The target was a Nudix hydrolase domain-containing protein from Candidatus Magasanikbacteria, and the sequence used may be just one domain of it. The site spanned several strands, the loops beside them and the helical end of the chain, with hydrophobic side chains bordered by charged ones. The binder was a nanobody (VHH).

Target sequence: MRKIARAIIIRDNKLLVLKRVKNNETYWVFPGGGVEEGENDREALEREMTEETGFEVKAGEHFANYHFLVSYMDADEDFYLAEITGGIEGAGHGPEYEHVNEYEGTHEVDWIELSKLEEADLRPEEVKNKLIDFLEK

Starting nanobody: QVQLQESGGGLVQAGGSLRLSCKASGITFSFARMTWYRQAPGKERELVALIFIGGYTRTVDSVKGRFTISRDNVQNTVYLEMNNLKPEDTAVYYCNANSPSEPDGYWGQGTQVTVSS

Computed backbone of the complex, before any changes:
């Protein structure tokens, strides 16, 4: 079973996301990635955020869990509220910057207006819906 | 232990202004959803405004343009700036702190706001 840690980051009434294009389908996911040996979820989230977005972040409260199980994948995803504390959007890797074109498909940072979350194909939908409920209740 | 302490209520004439404060202790304040509710005599408690991470705020239509919620994460305090007050704003105002792991949240004792015509 693979462990994944993901961030919920809000700024300027928008949610930080990663845009994916796969099999002629465009959708969005929460940023984050796999937890490596020797690190906890929050450490993994903070490391992945710098790698994927160029942002330095501080992970906070656990928000949700999502267990993804299909015939070829068994993943346990944990979602954390987080705040941007520094870094530069789109840098991805600081002084060791990689080519932008190589990263557009895998590191395309995007922002979704919170007022438009309901209509966005942001996955997993269960976590999206929980966030919408939390913002409105 | 979590404690929420409201202050800033009182008696004010219609058209006046008040600033409510709610100081929190015992929580991770910057990641909490902080909410102001109010309850008028004979009515159910209703949401007035909330503030969450990243500067997200929401204010109900009945007070939009007149009430502003804000917070100071250094002082662990949430504010409700109330301008152009009307008699129908008369209520006990409650501070609430909520997180995903605390579905019932924490409540203050409330502060009375009375708006005279």
């Amino acid at each position: 079973m693979r462990k994944i840690a993901r961030a919920i980051i809000i700024r300027d009434n928008k949610l930080l996301v990663l845009k994916r294009v796969k099999n002629n389908e465009t959708y969005w996911v929460f940023p984050g990635g796999g937890v490596e040996e020797g690190e906890n979820d929050r450490e993994a989230l903070e490391r992945e955020m710098t790698e994927e977005t160029g942002f330095e972040v501080k992970a906070g409260e656990h928000f949700a869990n999502y267990h993804f199980l299909v015939s070829y994948m068994d993943a346990d995803e944990d979602f954390y509220l987080a705040e941007i504390t520094g870094g530069i959007e789109g840098a991805g890797h600081g002084p060791e910057y990689e080519h932008v074109n190589e990263y557009e498909g895998t590191h395309e940072v995007d922002w979704i207006e919170l007022s438009k979350l309901e209509e966005a194909d942001l996955r997993p939908e269960e976590v999206k819906n929980k966030l919408i409920d939390f913002l409105e209740k | 232990q979590v404690q929420l302490q409201e202050s800033g209520g009182g008696l004010v004439q219609a058209g006046g202004s008040l600033r409510l404060s709610c100081k929190a202790s015992g929580i991770t304040f910057s990641f909490a959803r902080m909410t102001w509710y109010r309850q008028a005599p004979g009515k159910e408690r209703e949401l007035v405004a909330l503030i969450f991470i990243g500067g997200y705020t929401r204010t109900v239509d009945s007070v939009k343009g007149r009430f502003t919620i804000s917070r100071d994460n250094v002082q662990n305090t949430v504010y409700l700036e109330m301008n152009n007050l009307k008699p129908e704003d008369t209520a006990v105002y409650y501070c609430n702190a909520n997180s995903p792991s605390e579905p019932d949240g924490y409540w203050g004792q409330g502060t009375q706001v009375t708006v005279s015509s």

Numbering runs sequentially along each chain and follows no antibody scheme. The nanobody began with Phe31 and Arg33 of CDR1, Phe52, Ile53, Tyr56 and Arg58 of CDR2, and Pro100 of CDR3 against the target. Each step changed the current lead, the best design up to that point, and was compared with it. Nothing was measured: the structures were predicted, and every effect on binding was a computed judgment of the modelled interface.

## Step 1: Position 99

Ser99 to Arg changed a CDR3 residue that only grazed the target's Phe134. The variant came out ahead in the prediction and became the current lead. Arginine lightly touched the target's Glu61 as well as Phe134. A positive charge near that glutamate may have helped, although no salt bridge was seen.

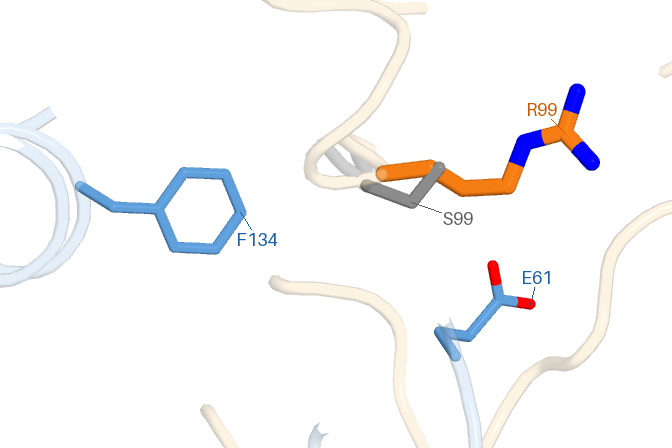
Ser99 to Arg beside Glu61 and Phe134, with the old side chain gray, the new one orange and the target's residues blue. These views use one predicted model apiece and draw its polar contacts as dashes; a bond that most other predictions lack is treated as absent in the text.

## Step 2: Positions 53 and 100

Ile53 to Val was paired with Pro100 to Ala. The isoleucine had rested on the target's Ile10 and Leu81, and the proline on Phe63, Leu81 and Phe134. Predicted binding was reduced, so neither change was kept. Valine retained only Ile10, and alanine only Phe63. The binder's Gly54 and Tyr56 gained hydrogen bonds to the backbone of the target's Asp12 and Leu135, respectively, but these apparently did not repay the lost hydrophobic packing.

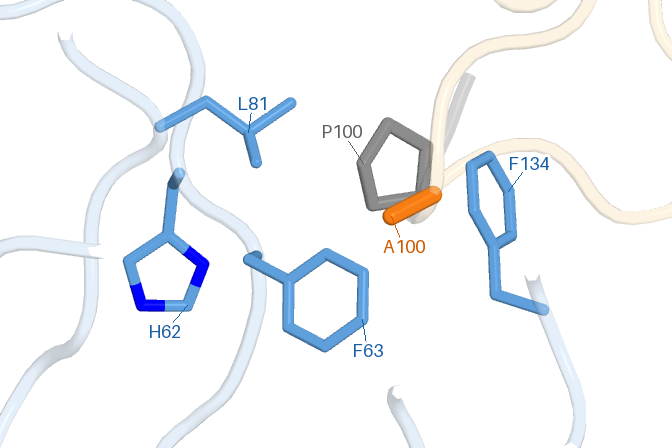
Pro100 to Ala with the target's His62, Phe63, Leu81 and Phe134.

## Step 3: Positions 52 and 53

Phe52 to Tyr came with Ile53 to Val, both in CDR2. Phe52 had nestled among the target's Ile10, Leu81, Phe134 and Leu135, sharing the first two with Ile53. The pair fell far behind in the prediction and was dropped. No reliable binding arrangement emerged. A hydroxyl could be costly to bury in such nonpolar surroundings, though the shorter valine may also have contributed.

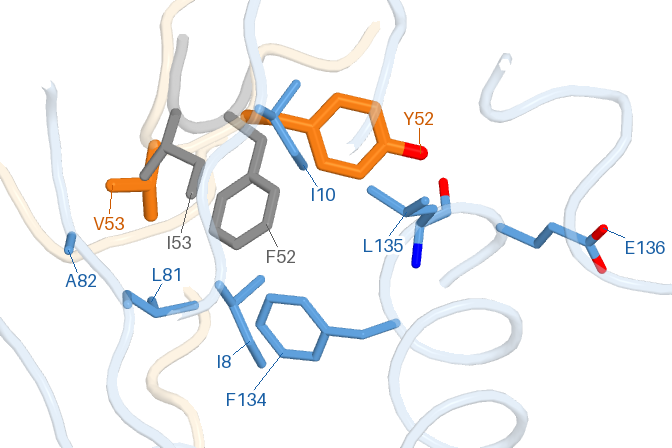
Phe52 to Tyr and Ile53 to Val, overlaid on the earlier design's pose, near the target's Ile10, Leu81, Phe134 and Leu135.

## Step 4: Position 33

Arg33 to Asn replaced a CDR1 side chain that hydrogen-bonded to the backbone of the target's Phe134 and lay against Phe134 and Lys137. Predicted binding was sharply reduced, and arginine stayed. The variant could not be placed with confidence. Asparagine can donate hydrogen bonds, but it was probably too short to reach the same backbone, and it lacked the positive charge.

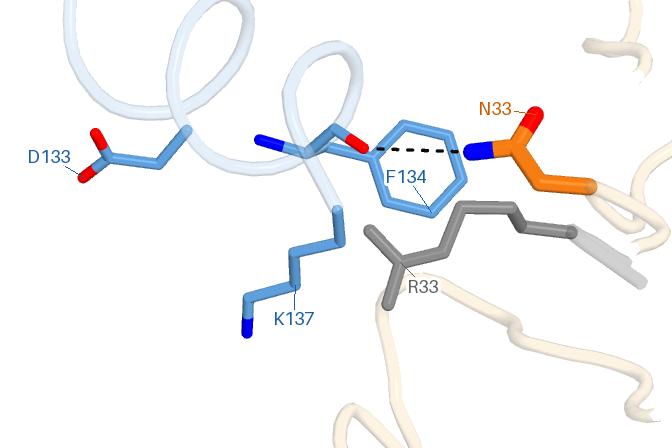
Arg33 to Asn with the target's Asp133, Phe134 and Lys137.

## Step 5: Positions 56 and 58

Tyr56 to Asn and Arg58 to Gln were made together in CDR2. The tyrosine had covered the target's Leu114 and Leu135, while the arginine lay along Glu136 and hydrogen-bonded to its backbone. This variant came out far behind in the prediction and was set aside. Its position on the target was uncertain. Losing the ring, the charge or both could have loosened this edge of the interface.

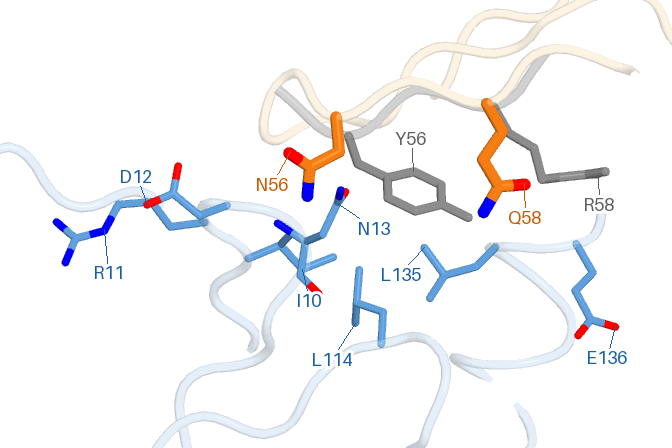
Tyr56 to Asn and Arg58 to Gln, superimposed on the earlier pose, near the target's Leu114, Leu135 and Glu136.

## Step 6: Positions 58 and 99

Arg58 to Leu was combined with Arg99 to His. Arg58 had bonded to the target's Glu136 backbone, whereas Arg99 merely brushed Glu61 and Phe134. Predicted binding dropped steeply, and the current lead stood. No dependable complex was modelled. Leucine's side chain cannot form a hydrogen bond and histidine is mostly neutral, so either change might have mattered.

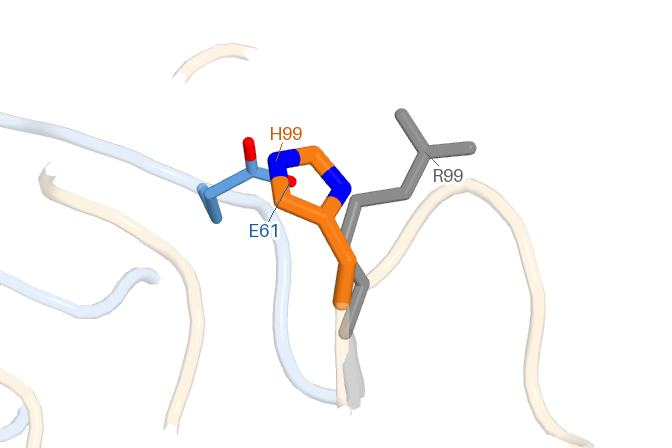
Arg99 to His, laid onto the earlier pose, beside the target's Glu61.

## Step 7: Positions 50 and 58

Leu50 to Ile accompanied Arg58 to Thr in CDR2. The leucine had only skimmed the target's Leu135, next to the Glu136 that Arg58 engaged. The prediction put the pair well behind, and it was discarded. The binding geometry was left unresolved. Threonine presumably lacked arginine's reach, and isoleucine's branching near the backbone may have fitted poorly.

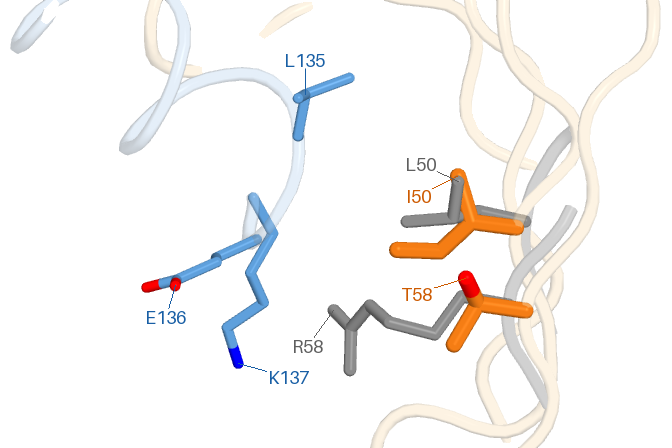
Leu50 to Ile and Arg58 to Thr, overlaid on the earlier pose, with the target's Leu135, Glu136 and Lys137.

## Step 8: Positions 54 and 58

Gly54 to Ala was tried with Arg58 to Ile. The CDR2 glycine had made glancing contact with the target's Ile10, Arg11 and Asp12, and the arginine had held Glu136. Predicted binding was greatly reduced, and both original residues remained. There was no trustworthy placement to inspect. Isoleucine could not supply arginine's hydrogen bond, and even a methyl group might have strained the loop at position 54.

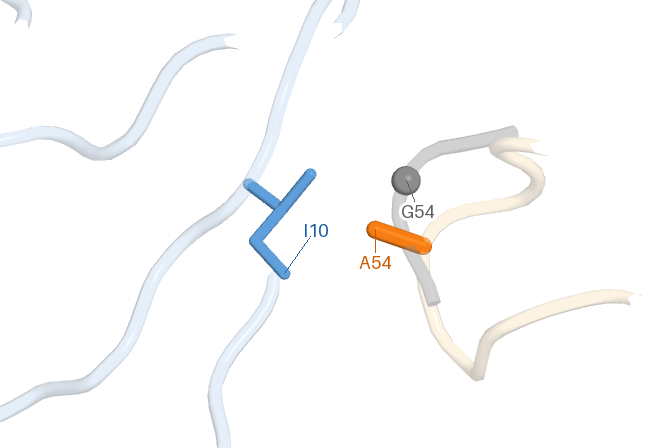
Gly54 to Ala, superimposed on the earlier pose, beside the target's Ile10.

## Step 9: Positions 28 and 50

Thr28 to Asn in CDR1 went with Leu50 to Val. Both old residues were marginal contacts, Thr28 with the target's Glu61 and Leu50 with Leu135. The variant landed far behind in the prediction and was not kept. It had no well-defined position on the target, and such faint contacts did not explain so large a loss.

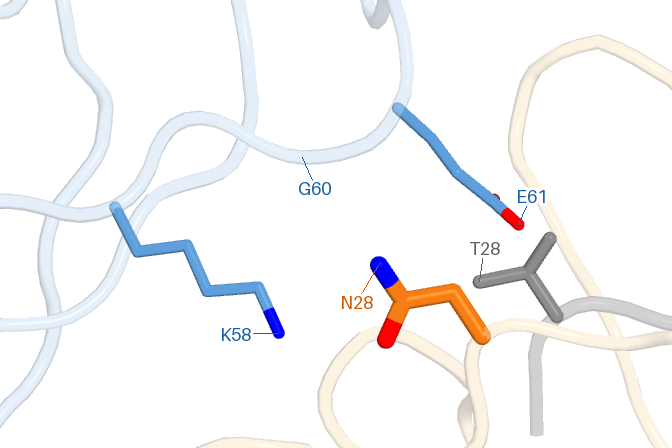
Thr28 to Asn with the target's Lys58, Gly60 and Glu61.

## Step 10: Position 50

Leu50 to His was made alone, at the residue that grazed the target's Leu135. Predicted binding fell heavily, so leucine was retained. The modelled complex was unreliable. Since all the variants altering Leu50 had fared badly, it may have supported neighbouring binder side chains, a role its slight target contact would not reveal.

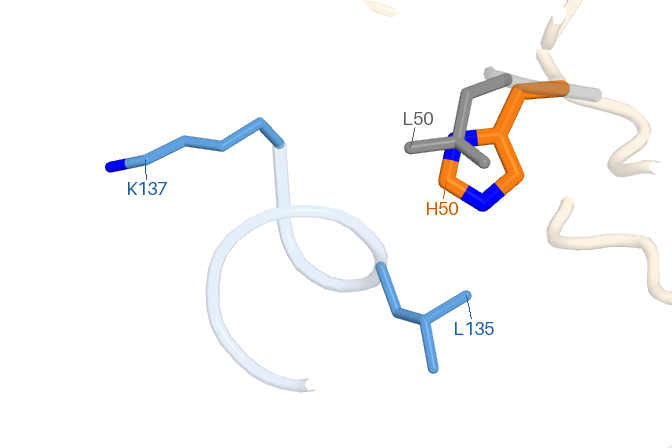
Leu50 to His with the target's Leu135 and Lys137.

## Step 11: Positions 30 and 31

Ser30 to Arg and Phe31 to Trp altered adjacent CDR1 residues. The serine had no consistent partner, while the phenylalanine lay across the target's Gly60, Glu61, Leu81, Ala82 and Glu83. Predicted binding was improved, and the variant took over as the current lead. Arg30 formed a salt bridge with the target's Glu83. Trp31 kept the old contacts and extended to Lys58 and Ala59. The charge pair and the broader ring were both plausible contributors, and their shares could not be separated.

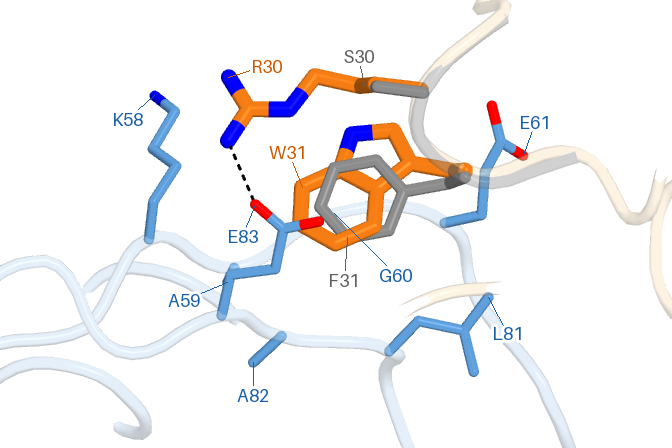
Ser30 to Arg and Phe31 to Trp with the target's Lys58 to Glu61 and Leu81 to Glu83.

## Step 12: Position 52

Phe52 to Trp enlarged the ring that sat among the target's Ile10, Leu81, Phe134 and Leu135. It came out behind in the prediction, and phenylalanine stayed. Tryptophan lost Ile10 but reached Phe63 and Leu131, while the binder's Arg99 gained packing and a salt bridge with the target's Glu61. The bulkier ring probably shifted the fit in a way the added contacts could not offset.

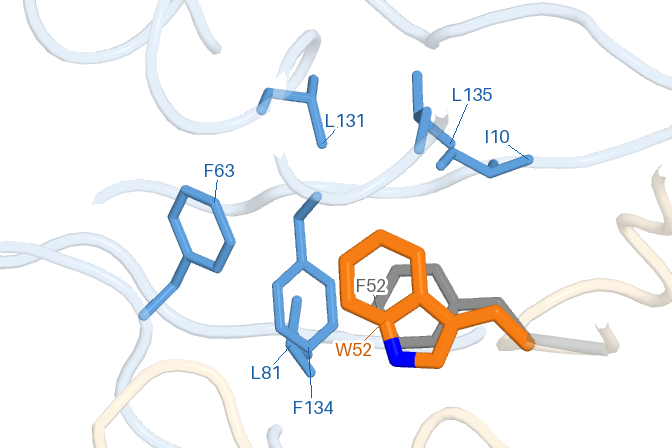
Phe52 to Trp among the target's Ile10, Phe63, Leu81, Leu131, Phe134 and Leu135.

## Step 13: Positions 52 and 99

Phe52 to Leu was joined by Arg99 to Thr. Phe52 had occupied the target's hydrophobic patch around Leu81 and Phe134, and Arg99 had lightly touched Glu61 and Phe134. Predicted binding was much reduced, leaving the current lead in place. No convincing arrangement was found. Leucine may have underfilled the patch, with the loss of charge near Glu61 a possible further cost.

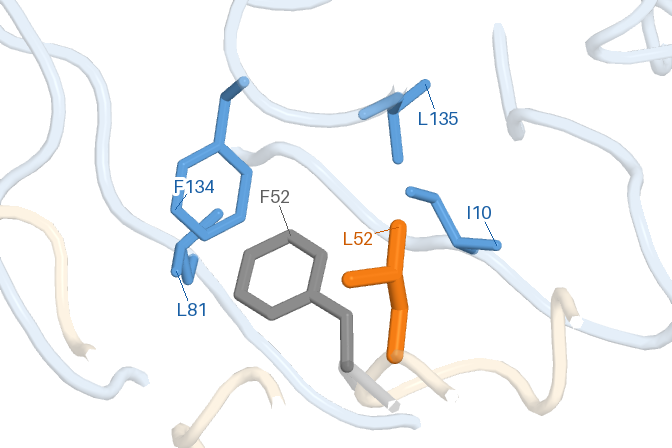
Phe52 to Leu among the target's Ile10, Leu81, Phe134 and Leu135.

## Step 14: Positions 33 and 98

Arg33 to Lys came with Asn98 to Met in CDR3. Both old residues had pressed against the target's Phe134. Arg33 also bonded to its backbone and lay against the like-charged Lys137. The pair came out ahead in the prediction and became the current lead.

Lys33 kept the Phe134 contacts and added a hydrogen bond to the Lys137 backbone, with the close approach of like charges no longer evident. Met98 still lay against Phe134, now offering the ring a nonpolar side chain. Either could account for the gain. Set beside the asparagine of step 4, lysine suggested that position 33 needed a long, positively charged donor.

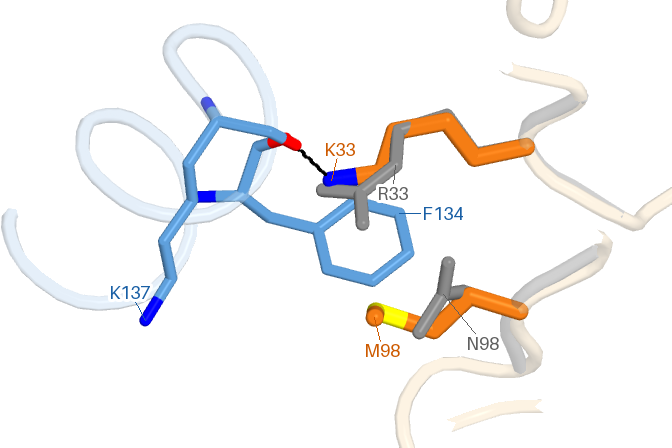
Arg33 to Lys and Asn98 to Met with the target's Phe134 and Lys137.

## Step 15: Positions 31 and 58

Trp31 to Tyr was paired with Arg58 to Asn. The tryptophan had spread over the target's strands from Lys58 to Glu61 and Leu81 to Glu83, and the binder's Arg58 had bonded to Glu136. The variant trailed badly in the prediction and was dropped. Its placement was uncertain. A smaller ring and a shorter donor may have weakened separate parts of the interface at once.

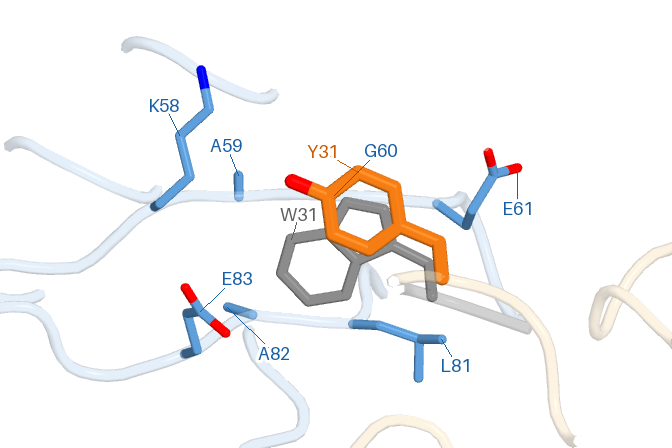
Trp31 to Tyr, overlaid on the earlier pose, with the target's Lys58 to Glu61 and Leu81 to Glu83.

## Step 16: Position 58

Arg58 to Ser, on its own, replaced the side chain that lay along the target's Glu136 and bonded to its backbone. Predicted binding was reduced, and arginine was kept. Serine made no lasting contact, and the binder's Tyr56 lost a hydrogen bond that it made in the current lead to the target's Leu135 backbone. Arg58 therefore seemed to steady its neighbour too. The loss was milder than in the paired changes at this position, so their second changes may have added to the damage.

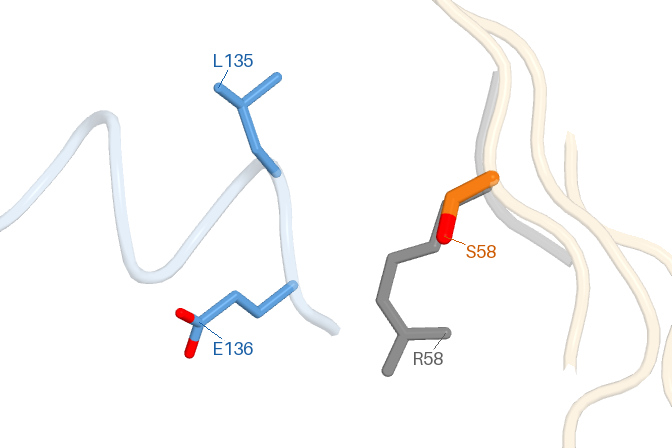
Arg58 to Ser with the target's Leu135 and Glu136.

## Step 17: Positions 30 and 56

Arg30 to Asn was combined with Tyr56 to Ile. Arg30 had formed the salt bridge with the target's Glu83, while Tyr56 covered Leu114 and Leu135 and bonded to the latter's backbone. The pair came out far behind in the prediction and was not carried forward. Asn30 found no steady partner. Ile56 touched the target's Ile10 and Leu114 but gave up Leu135, and the binder's Phe52 lost Ile10. The missing polar bonds and rearranged packing probably shared the cost.

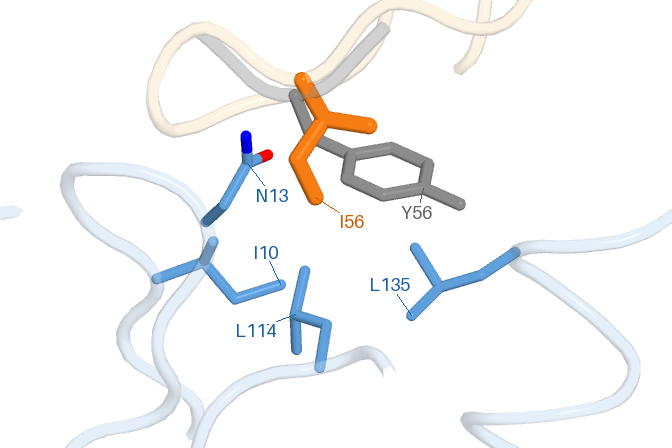
Tyr56 to Ile with the target's Ile10, Asn13, Leu114 and Leu135.

## Step 18: Positions 52 and 54

Phe52 to Gly was made with Gly54 to Glu. Phe52 had sat against the target's Ile10, Leu81, Phe134 and Leu135, and Gly54 had brushed Ile10, Arg11 and Asp12. Predicted binding was severely reduced, and neither change was adopted. The variant had no credible placement. Removing the ring probably left a cavity, and glutamate may have been crowded or repelled near Asp12.

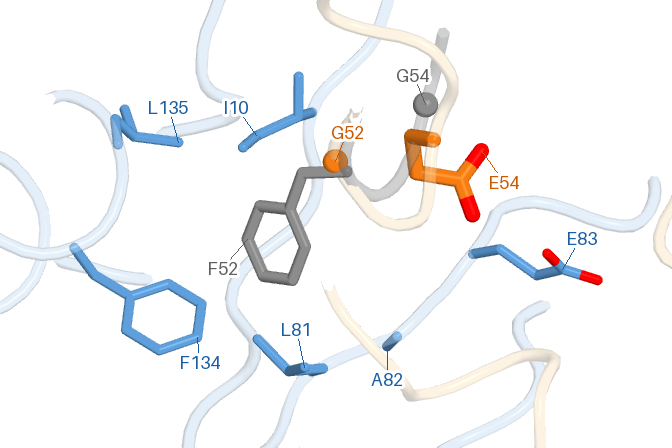
Phe52 to Gly and Gly54 to Glu, superimposed on the earlier pose, near the target's Ile10, Leu81, Phe134 and Leu135.

## The final design and the target's preferences

The best design overall came from step 14 and carried Ser30 to Arg, Phe31 to Trp, Arg33 to Lys, Asn98 to Met and Ser99 to Arg. It came out far ahead of the starting nanobody in the prediction, with a confidently modelled interface in which the framework's Leu47 also rested against the target's Lys137.

Final nanobody: QVQLQESGGGLVQAGGSLRLSCKASGITFRWAKMTWYRQAPGKERELVALIFIGGYTRTVDSVKGRFTISRDNVQNTVYLEMNNLKPEDTAVYYCNAMRPSEPDGYWGQGTQVTVSS

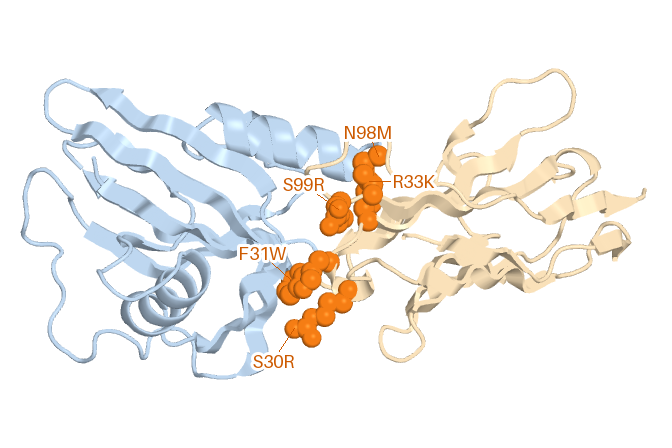
The whole final complex, with the target pale blue, the binder pale orange and the side chains that differ from the start shown as orange spheres.

The predictions favored a closely fitted hydrophobic centre over the target's Ile10, Phe63, Leu81, Phe134 and Leu135. The binder supplied it with Phe52, Ile53, Met98 and Pro100, while Tyr56 extended the cover to the target's Leu114 and Trp31 lay broadly across the strands. Around that centre they favored long, positive side chains: Lys33 and Arg58 bonding to the backbone at the target's chain end, Arg30 pairing with Glu83, and Arg99 near Glu61.

They disfavored short replacements at binder positions 33 and 58, a larger ring at 52 and histidine at 50, each of which was tested alone. Paired changes also cautioned, less conclusively, against shrinking the residues at 52, 53, 56 or 100, adding a hydroxyl at 52, or giving Gly54 a side chain. Leu50 appeared worth preserving despite its faint contact, and new polar bonds did not make up for disturbed packing at the centre.